User: What is the target, and where does the binder sit on it?

Reply: The target is the archaeal 50S ribosomal protein L6, part of the large ribosomal subunit. The site combines strand and loop residues, which a 69-residue minibinder faces with two helices.

User: These are the sequences.

Target: MDSKILIPQGTNVEIINDMIKVKGKYGKVEKKFNSYDLQINANSKEVIISAKTDKKREKKLLNTYYSHINNMIKGANNKVLYKLKLVFSHFPVSLEVKGSELIIKNFLGEKAPRRAKILDGVTVKVTGKDLTVEGIDIEKTSQTAANIEQAGKIKNKDRRIFQDGIYVVEKDGKLIK

Starting binder: NEENEKIAKKFREIIKIFGEILHILNEKIKKTKSGKIKEELEELRRKVFHSALAVYDAYSEFLKEKEKQ

Predicted structure:
Amino acid sequence: MDSKILIPQGTNVEIINDMIKVKGKYGKVEKKFNSYDLQINANSKEVIISAKTDKKREKKLLNTYYSHINNMIKGANNKVLYKLKLVFSHFPVSLEVKGSELIIKNFLGEKAPRRAKILDGVTVKVTGKDLTVEGIDIEKTSQTAANIEQAGKIKNKDRRIFQDGIYVVEKDGKLIK
Amino acid sequence: NEENEKIAKKFREIIKIFGEILHILNEKIKKTKSGKIKEELEELRRKVFHSALAVYDAYSEFLKEKEKQ
């Protein structure tokens, strides 16, 4: 039995050994697959997933890879964008991207800088008090935005005051909070 | 100068009031069961939060201009 996935214009899918490689508008995604139960082939128009038998187990596996490859194609052609805002009232805060970290200096006047991990493949840009966090991997991009917001959290809890922090304020152009 | 400090003080007062409003909204949202009323409260909170950010931006710009003088 076979399943077919249409390859959108501008997307390239290659299968080399046990590796599915998808290159799209914003980047590439790769996944290793097991070739024992399924045969996966690609041409310029489509990906064809073939099961050797019609058994229930192989049908489920075929459907799993159908979903995975569709998600890889979507992931390579979509980019997640978070916008964050730095807020401080008294101590001017400086932000610096250094390697795989965002360095947050002078937050609340603290001498030790706060640090937020930037996950692989995620880009953080700082413009004044505005930050953007973007990438094609939704989980890594959202986690990086969360890391930055968490680094700016105040443990003292007077929640009746609009507080210093770094707040996630938009996702893909939509206001959130 | 004295007029600039009066303006800065009023900005700080407004920002504090936004914090008080957001606190009250958060407590009310916690007590509200899932449904359209809760969704409306969350939308109101979102509008108030982003209004507070706009006022914060204006205050920041005011402070920068004051330093140049």

What lines the site?

Reply: The target's strands supply Lys85, Val87, Tyr167 and Val169. Its loops supply Phe88 to His90, Gly128, Lys129, Asp158 to Phe162, Leu175 and Lys177. Every residue we discuss numbered below 70 is the binder's, and the rest are the target's. All structures and changes in binding here are predictions, not measurements.

User: How does the variant L22T+H23E+Y56H+K66I compare with the start?

Reply: Predicted affinity rises, making it the best design so far. On helix 1, Leu22 and His23 hardly reach the target, whereas Thr22 and Glu23 both rest against Ile161, and Thr22 hydrogen-bonds to the Phe162 backbone. On helix 2, His56 gives up the tyrosine's contact with Phe162 but keeps its hydrogen bonds to the Phe88 backbone and Lys129. Position 66 makes no lasting contact either way. The substitutions come together, so none can be credited alone.

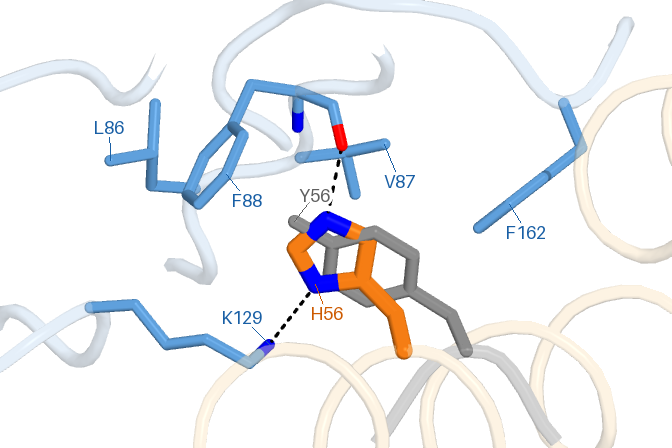
Y56H near target Val87, Phe88, Lys129 and Phe162, with the old side chain gray, the new one orange and target residues blue. Throughout, dashed lines are the polar contacts of just the one model drawn; the text counts only contacts that most of the models share.

User: Building on that, what does H56M do?

Reply: Computed binding goes down sharply, and no reliable bound structure emerges. Methionine cannot reproduce the histidine's hydrogen bonds to Phe88 and Lys129, which suggests this spot needs a polar group.

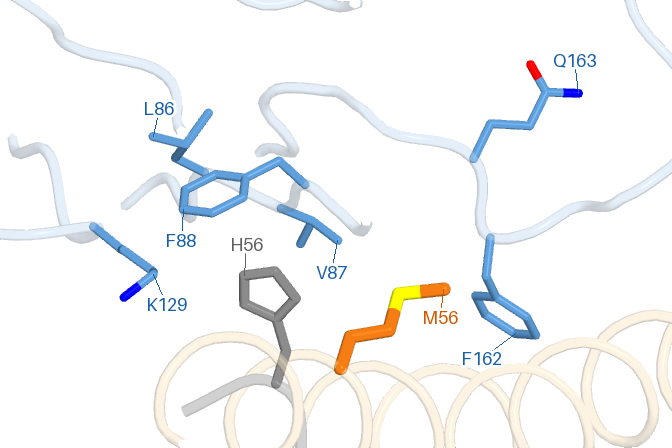
H56M beside target Val87, Phe88 and Lys129.

User: And L63F, late in helix 2?

Reply: It is predicted to be very damaging. Leu63 lies against Phe88, but with phenylalanine the binder's placement becomes uncertain. The rigid ring may be too bulky there.

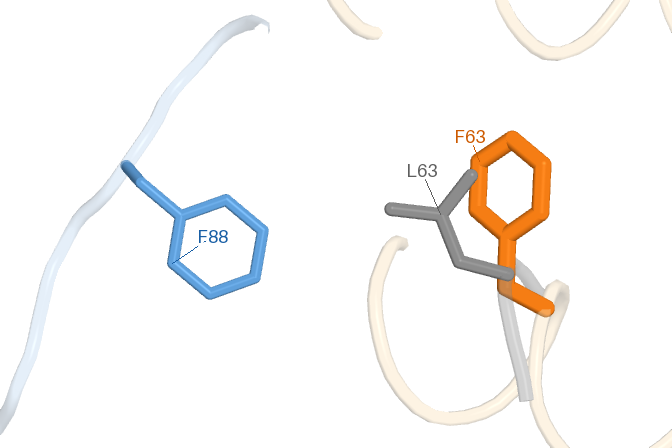
L63F beside target Phe88.

User: What about T22Y?

Reply: Predicted affinity falls steeply, with no convincing complex. Threonine touches Ile161 while bonding to the Phe162 backbone, and tyrosine is probably too large for so close an approach.

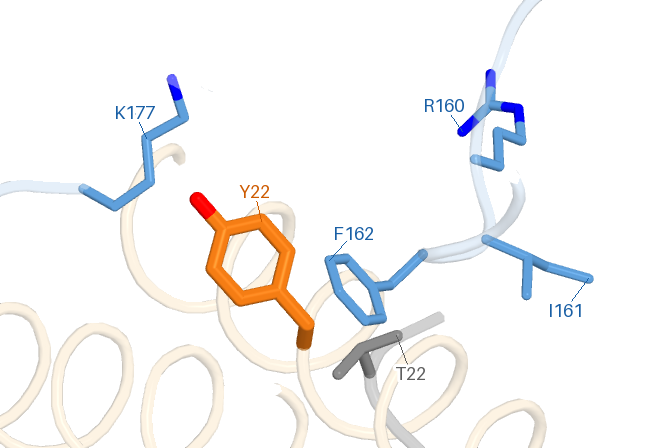
T22Y near target Ile161 and Phe162.

User: How does I15Y fare, on helix 1?

Reply: It underperforms badly in silico. Tyr15 meets Phe162 as isoleucine does, but Thr22 loses its backbone hydrogen bond. The ring may push helix 1 out of position.

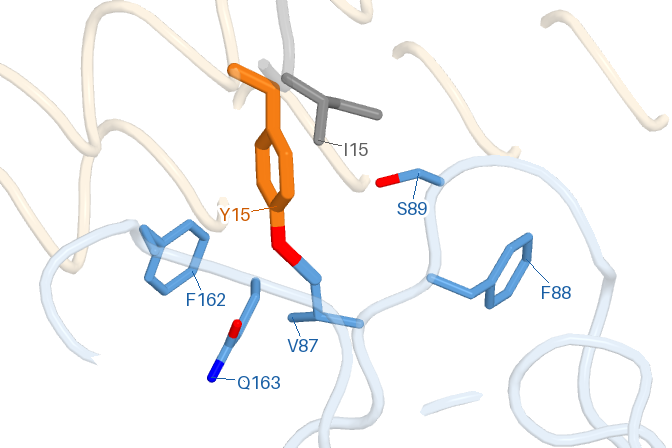
I15Y near target Phe88, Ser89 and Phe162.

User: What happens with Y59S, on helix 2?

Reply: Predicted affinity decreases. Tyr59 covers Phe88 and Ser89 and hydrogen-bonds to the Ser89 backbone, while serine seems too short to reach. Arg12 also comes away from Ser89 and His90.

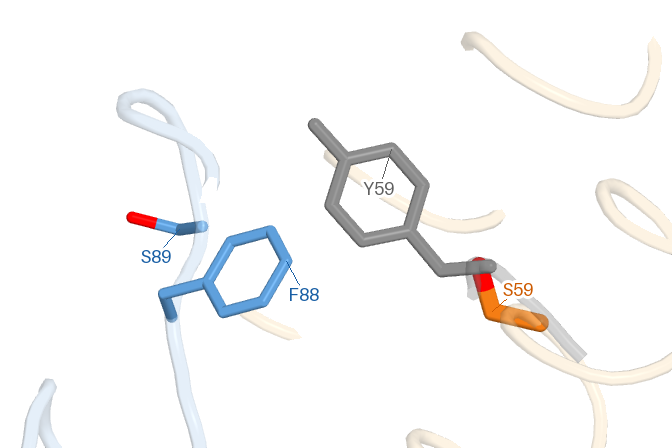
Y59S beside target Phe88 and Ser89.

User: And F49W, in the same helix?

Reply: Computed binding drops a long way, and the binder finds no dependable position. Phe49 nestles among Arg160, Phe162, Tyr167 and Lys177, a space that tryptophan probably overfills.

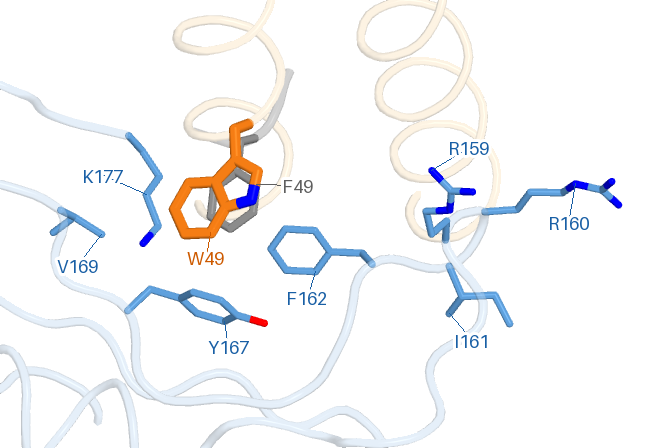
F49W among target Arg160, Phe162, Tyr167 and Lys177.

User: What does I15M do?

Reply: It is predicted to be advantageous and joins the best design so far. Met15 keeps the contact with Phe162, and Phe49 now reaches Ile161 too. A flexible, unbranched chain may settle against the target's ring more easily than isoleucine or tyrosine.

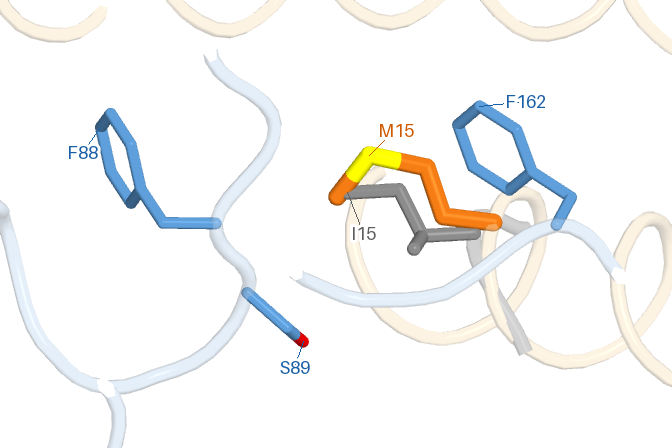
I15M near target Phe88, Ser89 and Phe162.

User: What about F18Y, a turn further along?

Reply: It is predicted to be tolerated, with no real gain, so Phe18 stays. Either ring only grazes Phe162, and the hydroxyl finds no partner on the target.

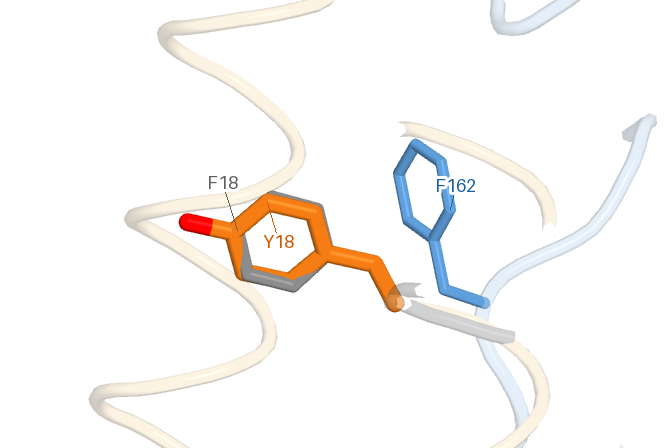
F18Y beside target Phe162.

User: How does S60Y fare, on helix 2?

Reply: This variant outperforms in silico and becomes the best design so far. Ser60 touches only Lys129, whereas tyrosine extends over Phe88 and Gly128 as well. His56 also recovers a hydrogen bond to Lys129 that had lapsed. The broader coverage plausibly outweighs His50 leaving Leu175.

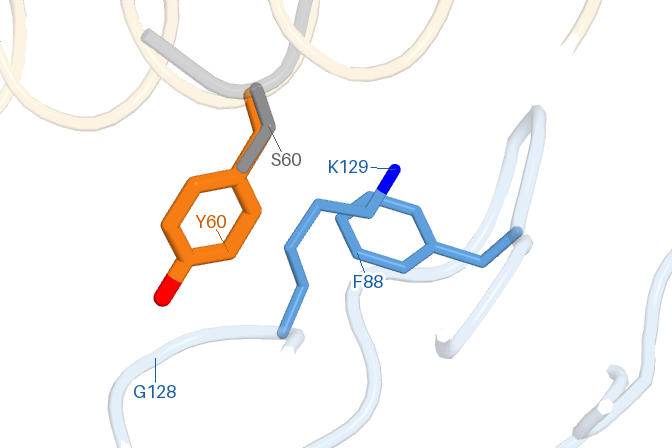
S60Y beside target Phe88, Gly128 and Lys129.

User: And T22H?

Reply: Predicted affinity falls heavily. Histidine still touches Ile161, but the hydrogen bond to the Phe162 backbone disappears, as does the one from Asn26 to Asp158. As with tyrosine, a ring appears to fit poorly here.

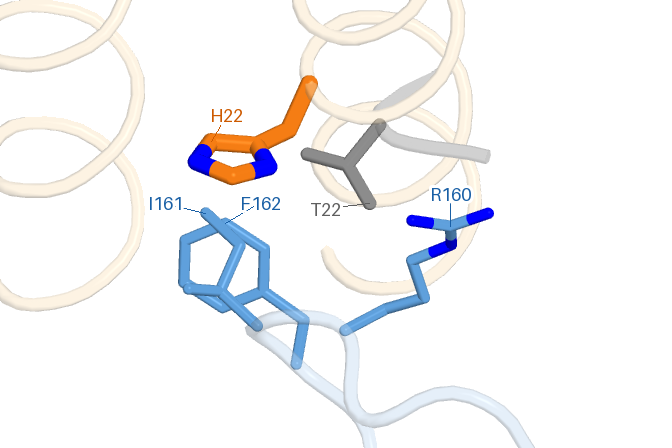
T22H near target Arg160, Ile161 and Phe162.

User: What happens with Y60L?

Reply: Computed binding goes down. Leucine retains Phe88 and Lys129 but misses Gly128, and His56 loses its packing with Phe88 and its bond to Lys129. Hydrophobicity alone seems unable to replace tyrosine's reach and shape.

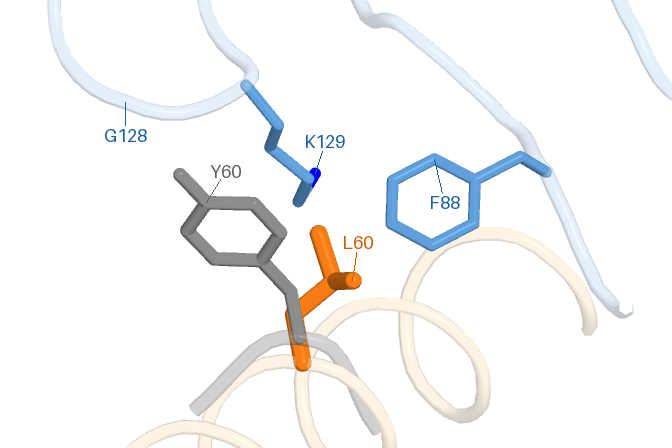
Y60L beside target Phe88, Gly128 and Lys129.

User: What about D57Q, on the same helix?

Reply: It is predicted to be damaging. Asp57 forms salt bridges with Lys85 and Lys129, while neutral glutamine merely leans on Lys129, and His56 loses its bond to that lysine. The negative charge likely matters here.

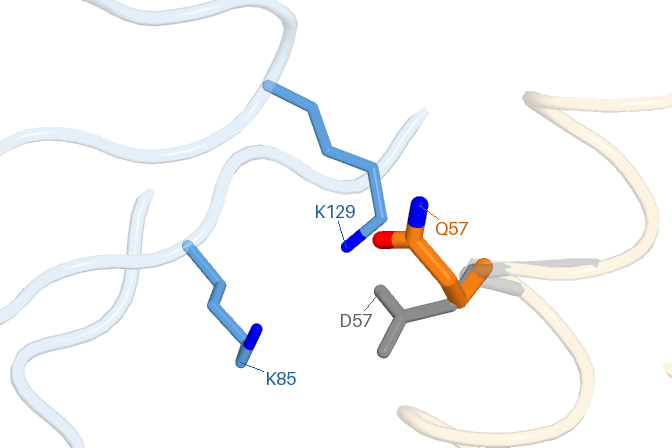
D57Q beside target Lys85 and Lys129.

User: And R45Q, earlier in helix 2?

Reply: Predicted affinity is essentially unchanged, and Arg45 is kept. Glutamine preserves the contact with Arg160 while removing a positive charge next to it, so that repulsion appears to cost little.

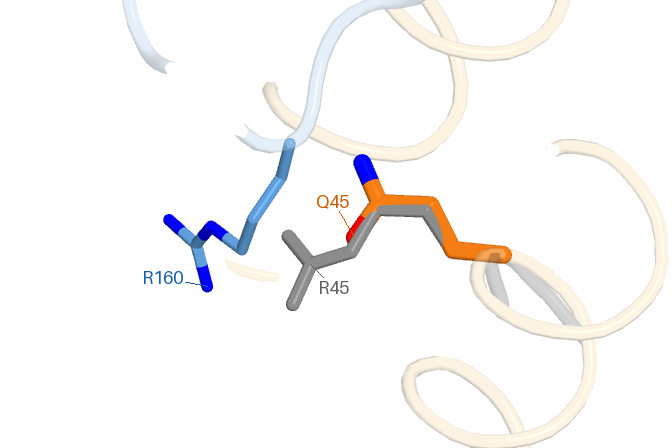
R45Q beside target Arg160.

User: How does T22E do?

Reply: It underperforms in silico, though less severely than the rings at this position. Glutamate retains a hydrogen bond to the Phe162 backbone but loses Ile161, and Phe18 slips off Phe162. Threonine's compact shape probably lets it bond and pack at once.

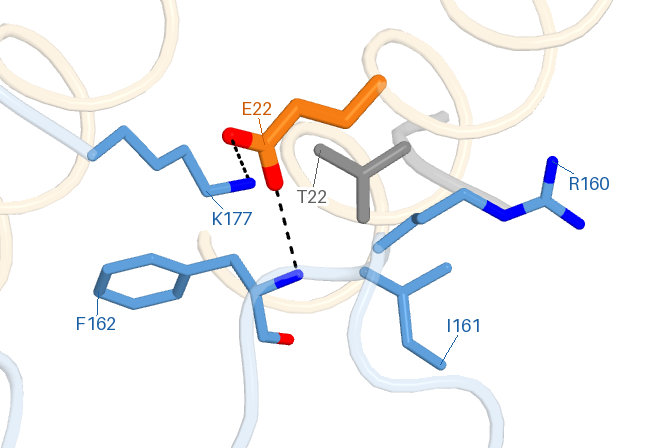
T22E near target Arg160, Ile161 and Phe162.

User: What does A52N do, midway along helix 2?

Reply: Predicted affinity decreases greatly. Asn52 still touches Phe162, but Met15 and Phe18 lose that ring and Thr22 loses Ile161. A larger, polar side chain in this hydrophobic cluster may wedge helix 1 away.

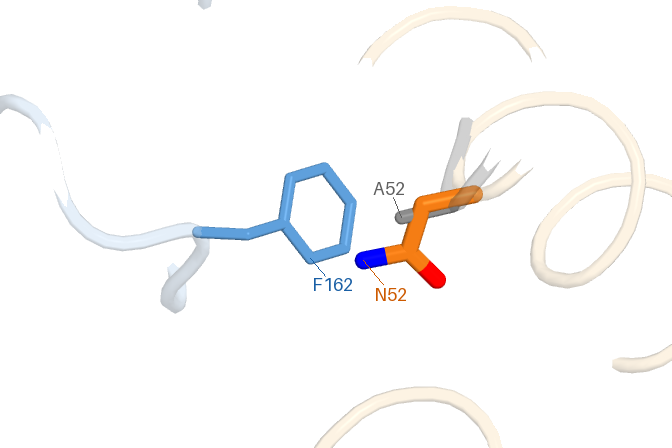
A52N beside target Phe162.

User: And R46E?

Reply: Computed binding holds about level, so Arg46 remains. Glutamate still lies against Lys177 but lacks arginine's hydrogen bond to its backbone. Neither that bond nor the charge seems decisive.

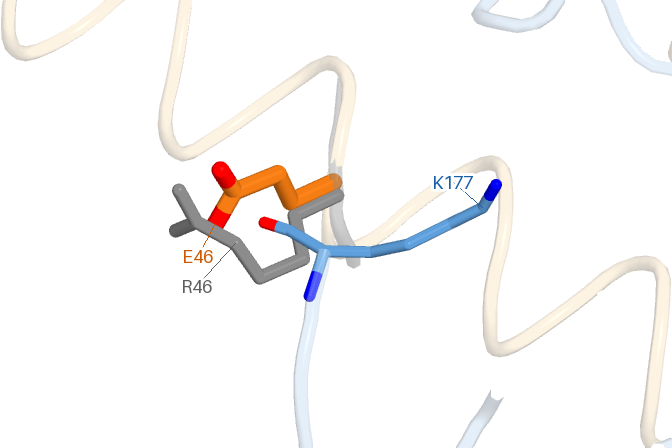
R46E beside target Lys177.

User: What about Y59R?

Reply: It is predicted to be highly damaging. Arginine hydrogen-bonds to the backbones of Phe88 and Ser89, yet gives up tyrosine's packing on Phe88, and Arg12 leaves Ser89 and His90. Serine loses the same packing, so the aromatic ring probably matters, although the contacts do not clearly explain why arginine fares worse.

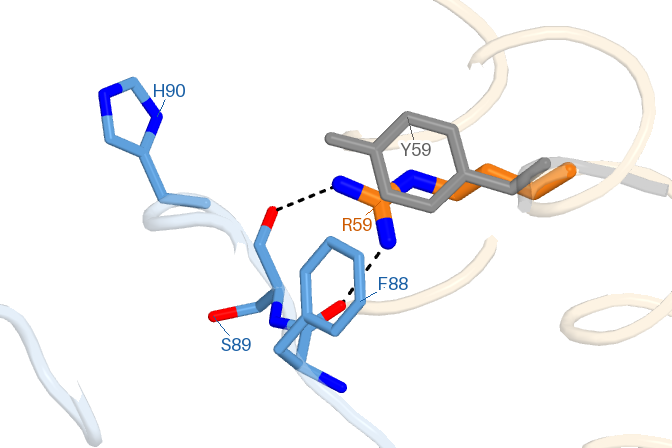
Y59R near target Phe88, Ser89 and His90.

User: Which design comes out best overall?

Reply: The one carrying I15M+L22T+H23E+Y56H+S60Y+K66I. Its predicted affinity is far above the start's, and its interface is modelled with confidence.

Final binder: NEENEKIAKKFREIMKIFGEITEILNEKIKKTKSGKIKEELEELRRKVFHSALAVHDAYYEFLKEIEKQ

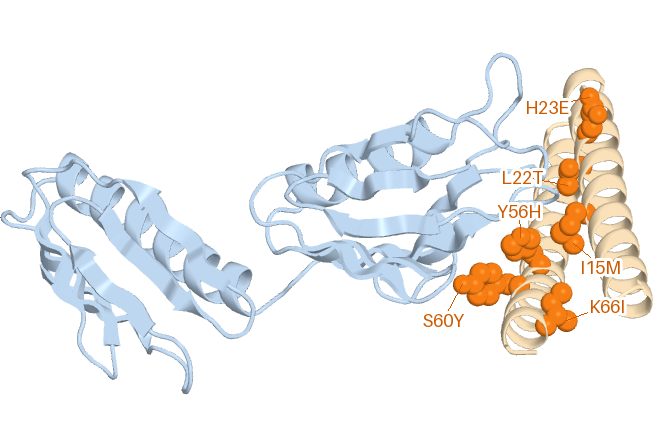
The final complex, with the target pale blue, the binder pale orange and side chains that differ from the start as orange spheres.

User: So what does this target want from a binder?

Reply: The predictions favor close packing around two of its phenylalanines. Around Phe162, they favor flexible Met15, small Ala52 and Phe49, with Leu53 alongside and compact Thr22 touching Ile161 while bonding to the backbone. Around Phe88, they favor tyrosines at 59 and 60, leucine at 63 and a hydrogen-bonding side chain such as histidine at 56. Acidic Asp57 suits the target's Lys85 and Lys129.

Positions 18, 45 and 46 accept the substitutions tried. The predictions argue against rings at 15 and 22, extra bulk at 49, 52 and 63, removing the rings at 59 and 60, and losing the polar group at 56 or the charge at 57.